# Antibody Fv variants against the bacterial protein GrdX

GrdX target: MKPIIITNNPKVRQKYSNDYEVVFIDGTYMEVLITIRDFIHKGHELLTHPLSGSIKPNETPYKSALISNIKGKMNMESIMIIEDSIQTAKKFQTMKKTPQWSQAILKDFSEIDYRLLDSGLQSMLY

Starting Fv: VH: QVQLVQSGAEVKKPGSSVKVSCKASGGTFNSYDIHWVRQAPGQGLEYLGYIQPNAGVTNYNEKFKGRVTITADKSTSTAYMELSSLRSEDTAVYYCARREFDYDGRDNEYWGQGTMVTVSS VL: DVVMTQSPLSLPVTLGQPASISCRSSQSLLGSEGYTYLYWFQQRPGQSPRRLIYKVSNRDSGVPDRFSGSGSGTDFTLKISRVEAEDVGVYYCMQSLGNTTTFGQGTKLEIK

Predicted starting complex, target first:
Amino acid sequence: MKPIIITNNPKVRQKYSNDYEVVFIDGTYMEVLITIRDFIHKGHELLTHPLSGSIKPNETPYKSALISNIKGKMNMESIMIIEDSIQTAKKFQTMKKTPQWSQAILKDFSEIDYRLLDSGLQSMLY
Amino acid sequence: QVQLVQSGAEVKKPGSSVKVSCKASGGTFNSYDIHWVRQAPGQGLEYLGYIQPNAGVTNYNEKFKGRVTITADKSTSTAYMELSSLRSEDTAVYYCARREFDYDGRDNEYWGQGTMVTVSS
Amino acid sequence: DVVMTQSPLSLPVTLGQPASISCRSSQSLLGSEGYTYLYWFQQRPGQSPRRLIYKVSNRDSGVPDRFSGSGSGTDFTLKISRVEAEDVGVYYCMQSLGNTTTFGQGTKLEIK
């Protein structure tokens, strides 16, 4: 079965909603992580690392991730990764607020997030 | 252009249920939210919840949890809101609203015409 | 729950004059990444609500530029630079931070 996409990035929603189930959060980076955690608690597994790539959680407003469509027993590796990701994001965001970027820079972050997600999707299809 | 057409007015007895429909026409985006809001006569707006039909995800205002059910049928582009165990204070106009983001990430929102639900003995 | 408090609740305005509506939240609406989840709606008499402003200051498509939003944290303002007859109605602020959504009580704008 195809993975589920969890995202707050409108570009990701637009690009993938024809082919995938997309859970869209009109909200914060942290709200995306919390939503991922809630799905993991229901038996879904992480298919991408939530903090993958070189962009810090307090630099970009956007986050996208892939989770399994199939539910099983609660996956302990996924729980450990998402809890660590939430704590890491809290730490960075408490230390320094995400800048109020221009629209042009926001589009750049949106594109980067889309390309990181697309790379994860492509690696799964092979 | 997205247009939302809701089902007609209803009169219900206390303790019964009502199911309001919201059908979309037009619109080219394949992913959107349907939100439900109500307004009692002479009162303000009150949020009920939403559904994302693409993923089947719902979220409900805690005040109505257990009494409200929001569903969607993608094949007919129709969303439904069902409210059970009706009371007189549920008398209101019920609105649906569709939110979607265009290719540039702009936030777009469209509203139905409203459905009057009257709960009376 | 986040409480949204509007002021004034009734706002008579002379045509062509400015109008200002205040909205205060019981907690900050600022998200950790710098966005603020505050919205403004207009409901003309006998009509469905219409969103005017999203995320504090962004006008929806088709909303005249005489409408503007401002504010931060817990204090927000909707301004109409020159009130027109078509602006009669009730105005609502709304917050949508996190998984909660709440409206203010509404401000009735009337021409006088």
């Amino acid at each position: 079965m195809k993975p589920i996409i969890i995202t707050n990035n409108p570009k990701v929603r637009q690009k993938y909603s024809n082919d995938y189930e997309v859970v869209f959060i009109d909200g914060t980076y942290m709200e995306v992580l919390i939503t991922i955690r809630d799905f993991i608690h229901k038996g879904h597994e992480l298919l991408t690392h939530p903090l993958s790539g070189s962009i810090k959680p307090n630099e970009t407003p956007y986050k996208s991730a892939l989770i399994s469509n199939i539910k099983g027993k609660m996956n302990m590796e996924s729980i450990m990764i998402i809890e660590d990701s939430i704590q890491t994001a809290k730490k960075f965001q408490t230390m320094k607020k995400t800048p109020q970027w221009s629209q042009a820079i926001l589009k750049d972050f949106s594109e980067i997030d889309y390309r990181l997600l697309d790379s994860g999707l492509q690696s799964m299809l092979y | 252009q997205v247009q939302l057409v809701q089902s007609g007015a209803e009169v219900k007895k206390p303790g019964s249920s009502v199911k309001v429909s919201c059908k979309a026409s037009g619109g080219t985006f394949n992913s959107y939210d349907i939100h439900w809001v109500r307004q009692a006569p002479g009162q303000g707006l009150e949020y009920l919840g939403y559904i994302q039909p693409n993923a089947g995800v719902t979220n409900y205002n805690e005040k109505f949890k257990g009494r409200v059910t929001i569903t969607a049928d993608k094949s007919t582009s129709t969303a439904y809101m069902e409210l059970s165990s009706l009371r007189s204070e549920d008398t209101a106009v019920y609105y649906c609203a569709r939110r979607e983001f265009d290719y540039d990430g702009r936030d777009n929102e469209y509203w139905g015409q409203g459905t009057m639900v009257t709960v009376s003995s | 729950d986040v409480v949204m408090t509007q002021s004034p609740l009734s706002l008579p305005v002379t045509l062509g004059q400015p109008a200002s509506i205040s909205c205060r939240s019981s907690q900050s609406l600022l998200g950790s990444e710098g966005y603020t989840y505050l919205y403004w709606f207009q409901q003309r008499p006998g009509q469905s609500p219409r969103r005017l402003i999203y995320k504090v200051s962004n006008r929806d498509s088709g909303v005249p530029d005489r409408f503007s939003g401002s504010g931060s944290g817990t204090d927000f303002t909707l301004k109409i630079s020159r009130v027109e007859a078509e602006d009669v109605g009730v105005y609502y602020c709304m917050q949508s931070l996190g998984n909660t959504t709440t409206f203010g009580q509404g401000t009735k704008l009337e021409i006088k």

All structures and binding effects described here are computed, not measured.

## CDR-H3 and CDR-L1

The first trial swaps HC F101→M and is predicted to strengthen binding. (HC and LC mark the antibody's heavy and light chains, each numbered sequentially; unprefixed residues are the target's.) In CDR-H3, the phenylalanine rests against P10 and F24, and its backbone hydrogen-bonds to Q14. Methionine loses that bond but keeps both packing partners and also reaches D26, perhaps because a flexible chain follows this surface better than a rigid ring. Elsewhere, HC Y103 gains contact with K11 and HC D104 forms a salt bridge with K107, while HC S31 loses hydrogen bonds to R13 and S17. This variant becomes the template, the best design so far, on which the next swap is made.

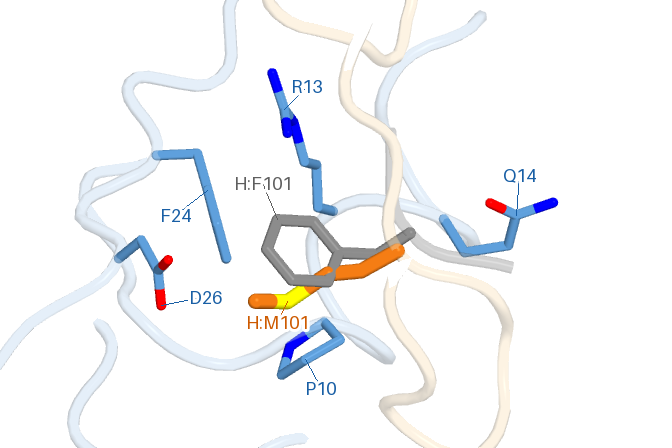
HC F101→M among P10, R13, Q14, F24 and D26, with the old side chain gray, the new one orange and target residues blue. The close-ups each come from a single predicted structure, whose polar contacts are dashed; the text follows the consensus of the predictions, so the two can differ.

With LC E33→N, predicted affinity rises. The glutamate in CDR-L1 lies against T28 and Y29 and hydrogen-bonds to Q93 and the Y29 backbone. Asparagine keeps the T28 contact and bonds to the backbone of G27 instead, suggesting that a shorter, neutral amide suits this target loop. The HC M101 backbone also gains a bond to Q14, although the backbones of HC Y32 and LC G34 lose theirs to R13 and Q100, respectively. The swap is kept.

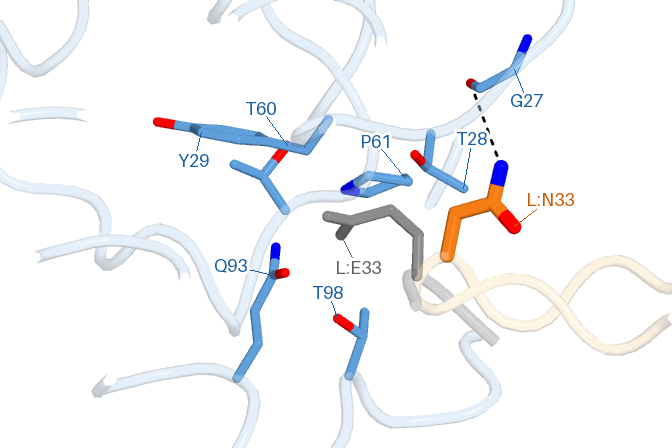
LC E33→N with nearby target residues, including G27, T28, Y29 and Q93.

At the same position, LC N33→S is expected to hurt. Serine still touches T28, but the bond to G27 is gone, probably because the hydroxyl does not reach as far as the amide. New contacts with R13 from HC S31 and the HC Y32 backbone apparently do not compensate, and the template keeps asparagine.

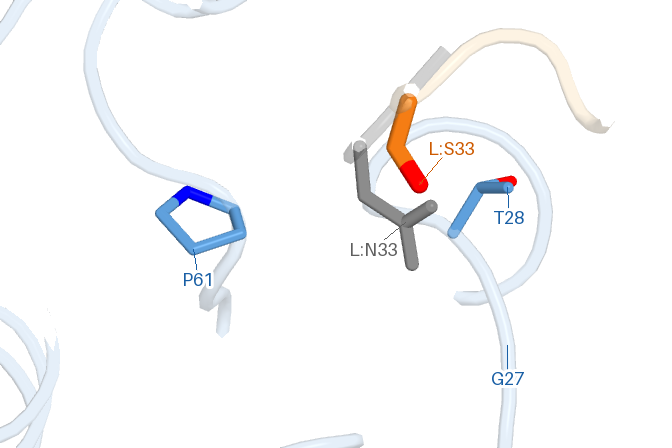
LC N33→S beside target G27, T28 and P61.

The calculation favors the next swap, HC D107→E in CDR-H3. Both aspartate and glutamate put a negative charge close to the acidic D26, so the contacts do not explain the gain. The longer side chain may have more freedom to ease the repulsion. Glutamate is carried forward.

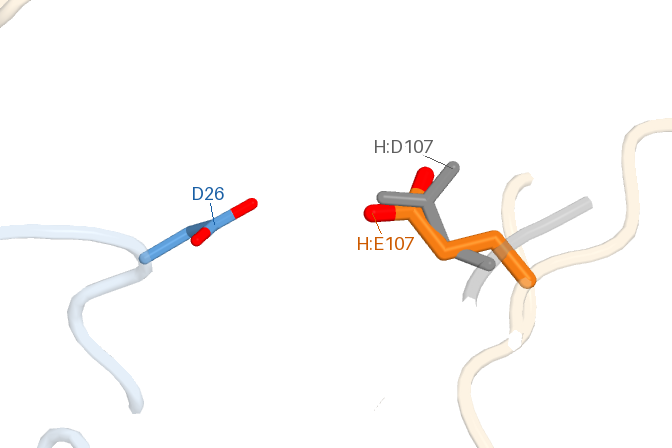
HC D107→E near target D26.

## CDR-H2 and CDR-H1

HC Q52→E is predicted to weaken binding greatly. In CDR-H2, glutamine lies against F24, part of a target strand, and hydrogen-bonds to its backbone. Glutamate has nearly the same shape, but it is charged and lacks the amide's hydrogen-bond donor. Either difference could be responsible, though the variant cannot be placed reliably on the target, so its contacts are unknown. The template is unchanged.

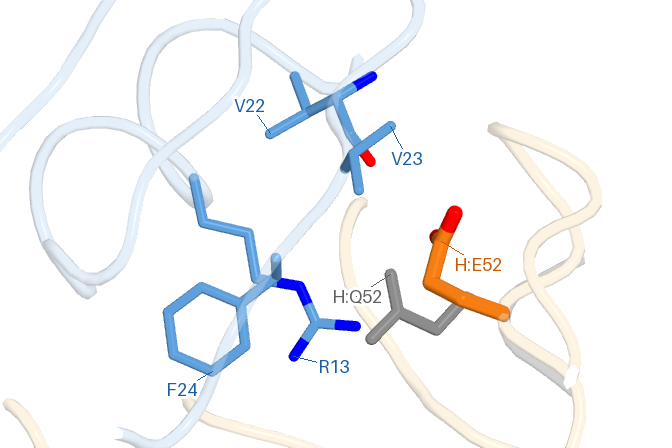
HC Q52→E, with the variant laid onto the template's pose beside target R13, V22, V23 and F24.

Predicted affinity stays about level with HC S31→T. In this template, the CDR-H1 serine only grazes R13, Q14 and S17 on a target helix. Threonine, with its added methyl group, settles against Q14, but the contact brings no evident benefit and serine stays.

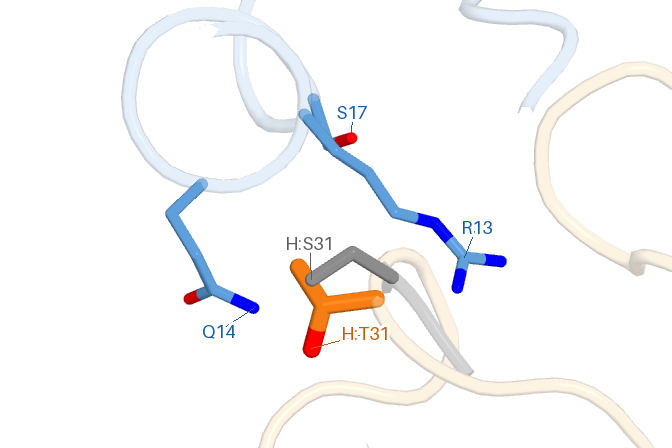
HC S31→T facing target R13, Q14 and S17.

## The light-chain loops and CDR-H3

The variant carrying LC G98→H is expected to be a weaker binder. Glycine in CDR-L3 makes only marginal contact with E31, and histidine finds no lasting partner on the target. The swap seems to add bulk and restrict the backbone while offering nothing in return, and it is dropped.

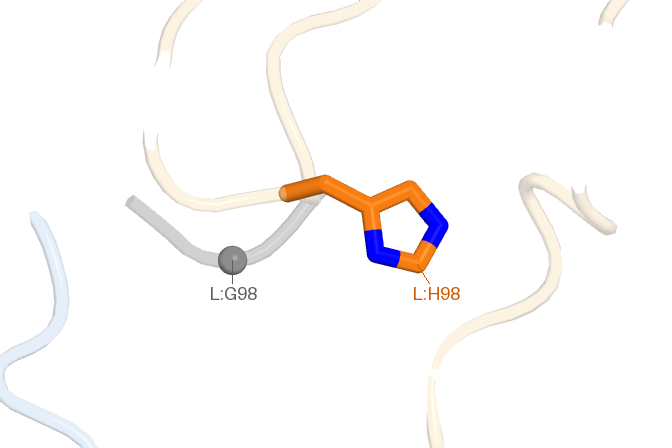
LC G98→H, with the template laid onto the variant's pose and no target residue close enough to draw.

LC N33→I is disfavored by the calculation. Isoleucine leans on P61, replacing the asparagine's contact with T28 and its hydrogen bond to G27, which a hydrocarbon side chain cannot make. Glutamate and serine also lack the G27 bond, making it a plausible reason for the advantage of asparagine over all three. Asparagine is retained.

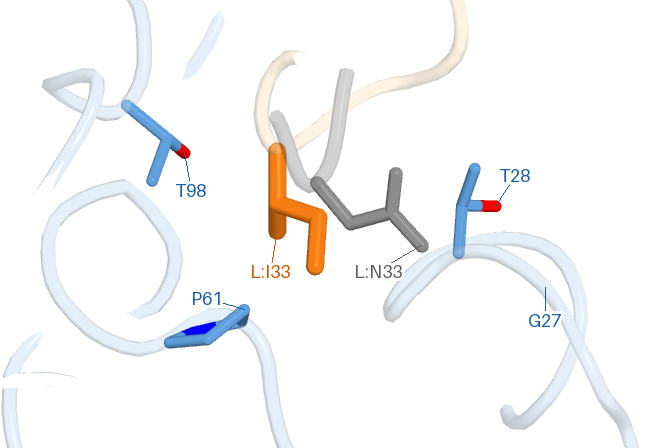
LC N33→I among target G27, T28, P61 and T98.

With HC D102→L, predicted affinity falls sharply. The CDR-H3 aspartate merely brushes P10 and Q14, and leucine brushes P10 alone, a difference too small to explain the result. Aspartate may help shape the loop, or leucine may be left exposed to water. The swap is not kept.

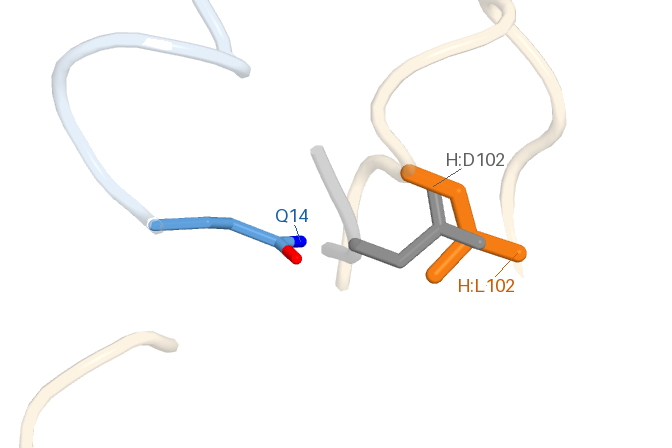
HC D102→L near target Q14.

LC G98→V is expected to hurt severely. Like histidine, valine loses the faint contact with E31 and forms no stable replacement, and here the antibody also adopts a different pose. Together, the two variants suggest that CDR-L3 needs either the small size of glycine or its backbone freedom, which a β-branched residue especially limits. Glycine remains in the template.

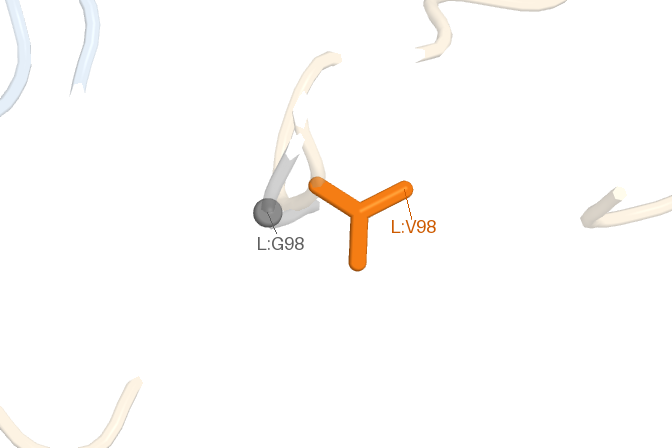
LC G98→V, with the template laid onto the variant's pose and no target residue within drawing range.

## CDR-H2 beside the target strand

HC A55→I is predicted to weaken binding. Alanine sits at the edge of contact with V22 and V23, whereas isoleucine presses against E21 and V23, and HC N30 gains a hydrogen bond to N18. However, the neighboring HC N54 loses its bonds to the backbones of S17 and V22. The larger side chain probably displaces the loop, at a cost that the added packing does not repay. Alanine stays.

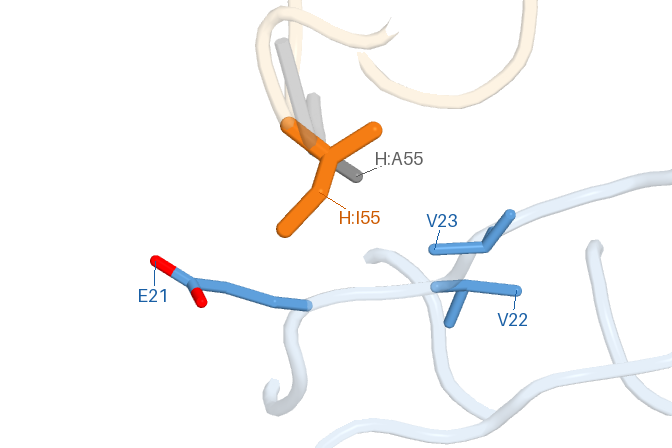
HC A55→I alongside target E21, V22 and V23.

The calculation strongly disfavors HC A55→R. The light contact with V22 and V23 gives way to a hydrogen bond with the backbone of target W101, in a different pose of the antibody. As with isoleucine, the likely difficulty is a lack of room beside the strand, and the swap is set aside.

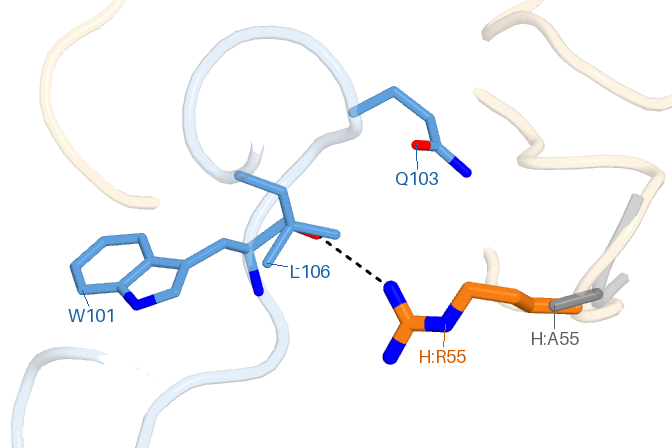
HC A55→R, with the template laid onto the variant's pose near target W101, Q103 and L106.

## The light chain around target D26

LC Y39→G is expected to help. The CDR-L1 tyrosine scarcely reaches D26, and glycine has no persistent target contact. The gains appear in CDR-H1: HC F29 packs against Q14, while HC S31 hydrogen-bonds to R13 and, through its backbone, to Q14. Removing the bulky ring may let the Fv sit more closely against the target helix. This variant becomes the template.

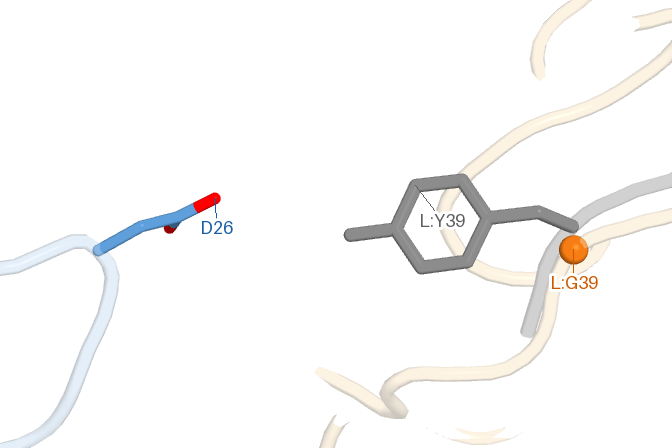
LC Y39→G near target D26.

LC K55→R is expected to give a much weaker binder. Lysine in CDR-L2 forms a salt bridge with D26, whereas arginine, despite having the same charge, holds no steady contact. Its longer side chain and broad guanidinium group may not fit the same space. LC N33 gains contact with P61, but the HC F29 and HC S31 contacts from the previous trial disappear. Lysine is kept.

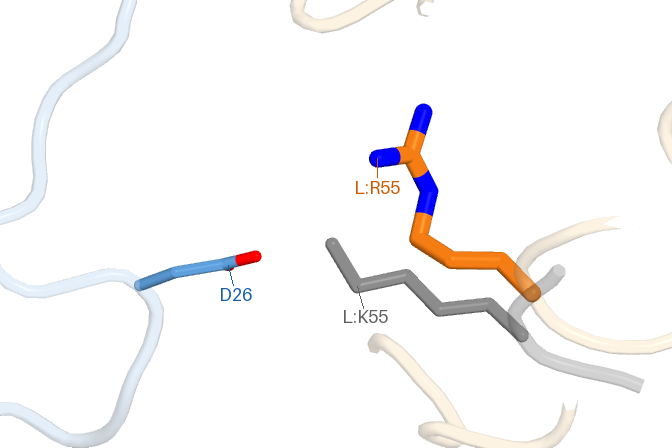
LC K55→R near target D26.

## The interface as a whole

The best design overall carries HC F101→M/D107→E and LC E33→N/Y39→G. It is predicted to bind far more strongly than the starting Fv, and its interface is modelled with confidence.

Final Fv: VH: QVQLVQSGAEVKKPGSSVKVSCKASGGTFNSYDIHWVRQAPGQGLEYLGYIQPNAGVTNYNEKFKGRVTITADKSTSTAYMELSSLRSEDTAVYYCARREMDYDGRENEYWGQGTMVTVSS VL: DVVMTQSPLSLPVTLGQPASISCRSSQSLLGSNGYTYLGWFQQRPGQSPRRLIYKVSNRDSGVPDRFSGSGSGTDFTLKISRVEAEDVGVYYCMQSLGNTTTFGQGTKLEIK

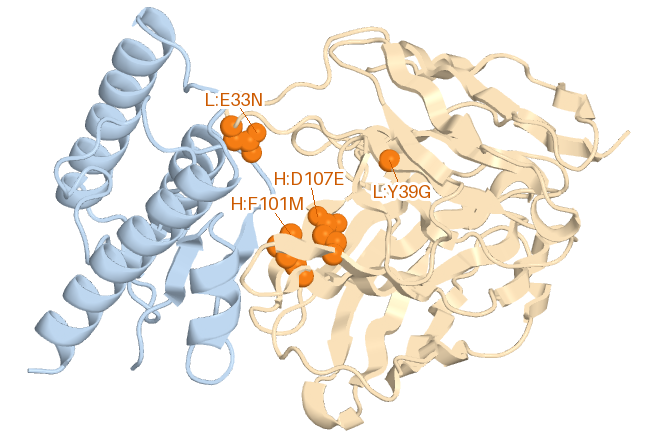
The final complex, with GrdX pale blue, the Fv pale orange and the side chains that differ from the start as orange spheres.

Against GrdX, the predictions favor neutral amides that hydrogen-bond to the target's backbone: HC Q52 to F24, LC N33 to G27 and, on indirect evidence, HC N54 to S17 and V22. Over P10 and F24, they prefer flexible methionine to phenylalanine at HC 101. Near D26, they favor lysine at LC 55 for its salt bridge, and glutamate over aspartate at HC 107. The helix bearing R13, Q14 and S17 is held by HC F29, HC N30, HC S31 and a salt bridge from HC D33, although of these only HC S31 is varied here.

Positions with little direct contact also matter: the predictions favor alanine at HC 55, glycine at LC 39 and LC 98, and aspartate over leucine at HC 102. They argue against adding bulk at the small positions, trading backbone hydrogen bonds for hydrophobic packing, and treating similar residues as interchangeable, particularly glutamate for HC Q52 or arginine for LC K55.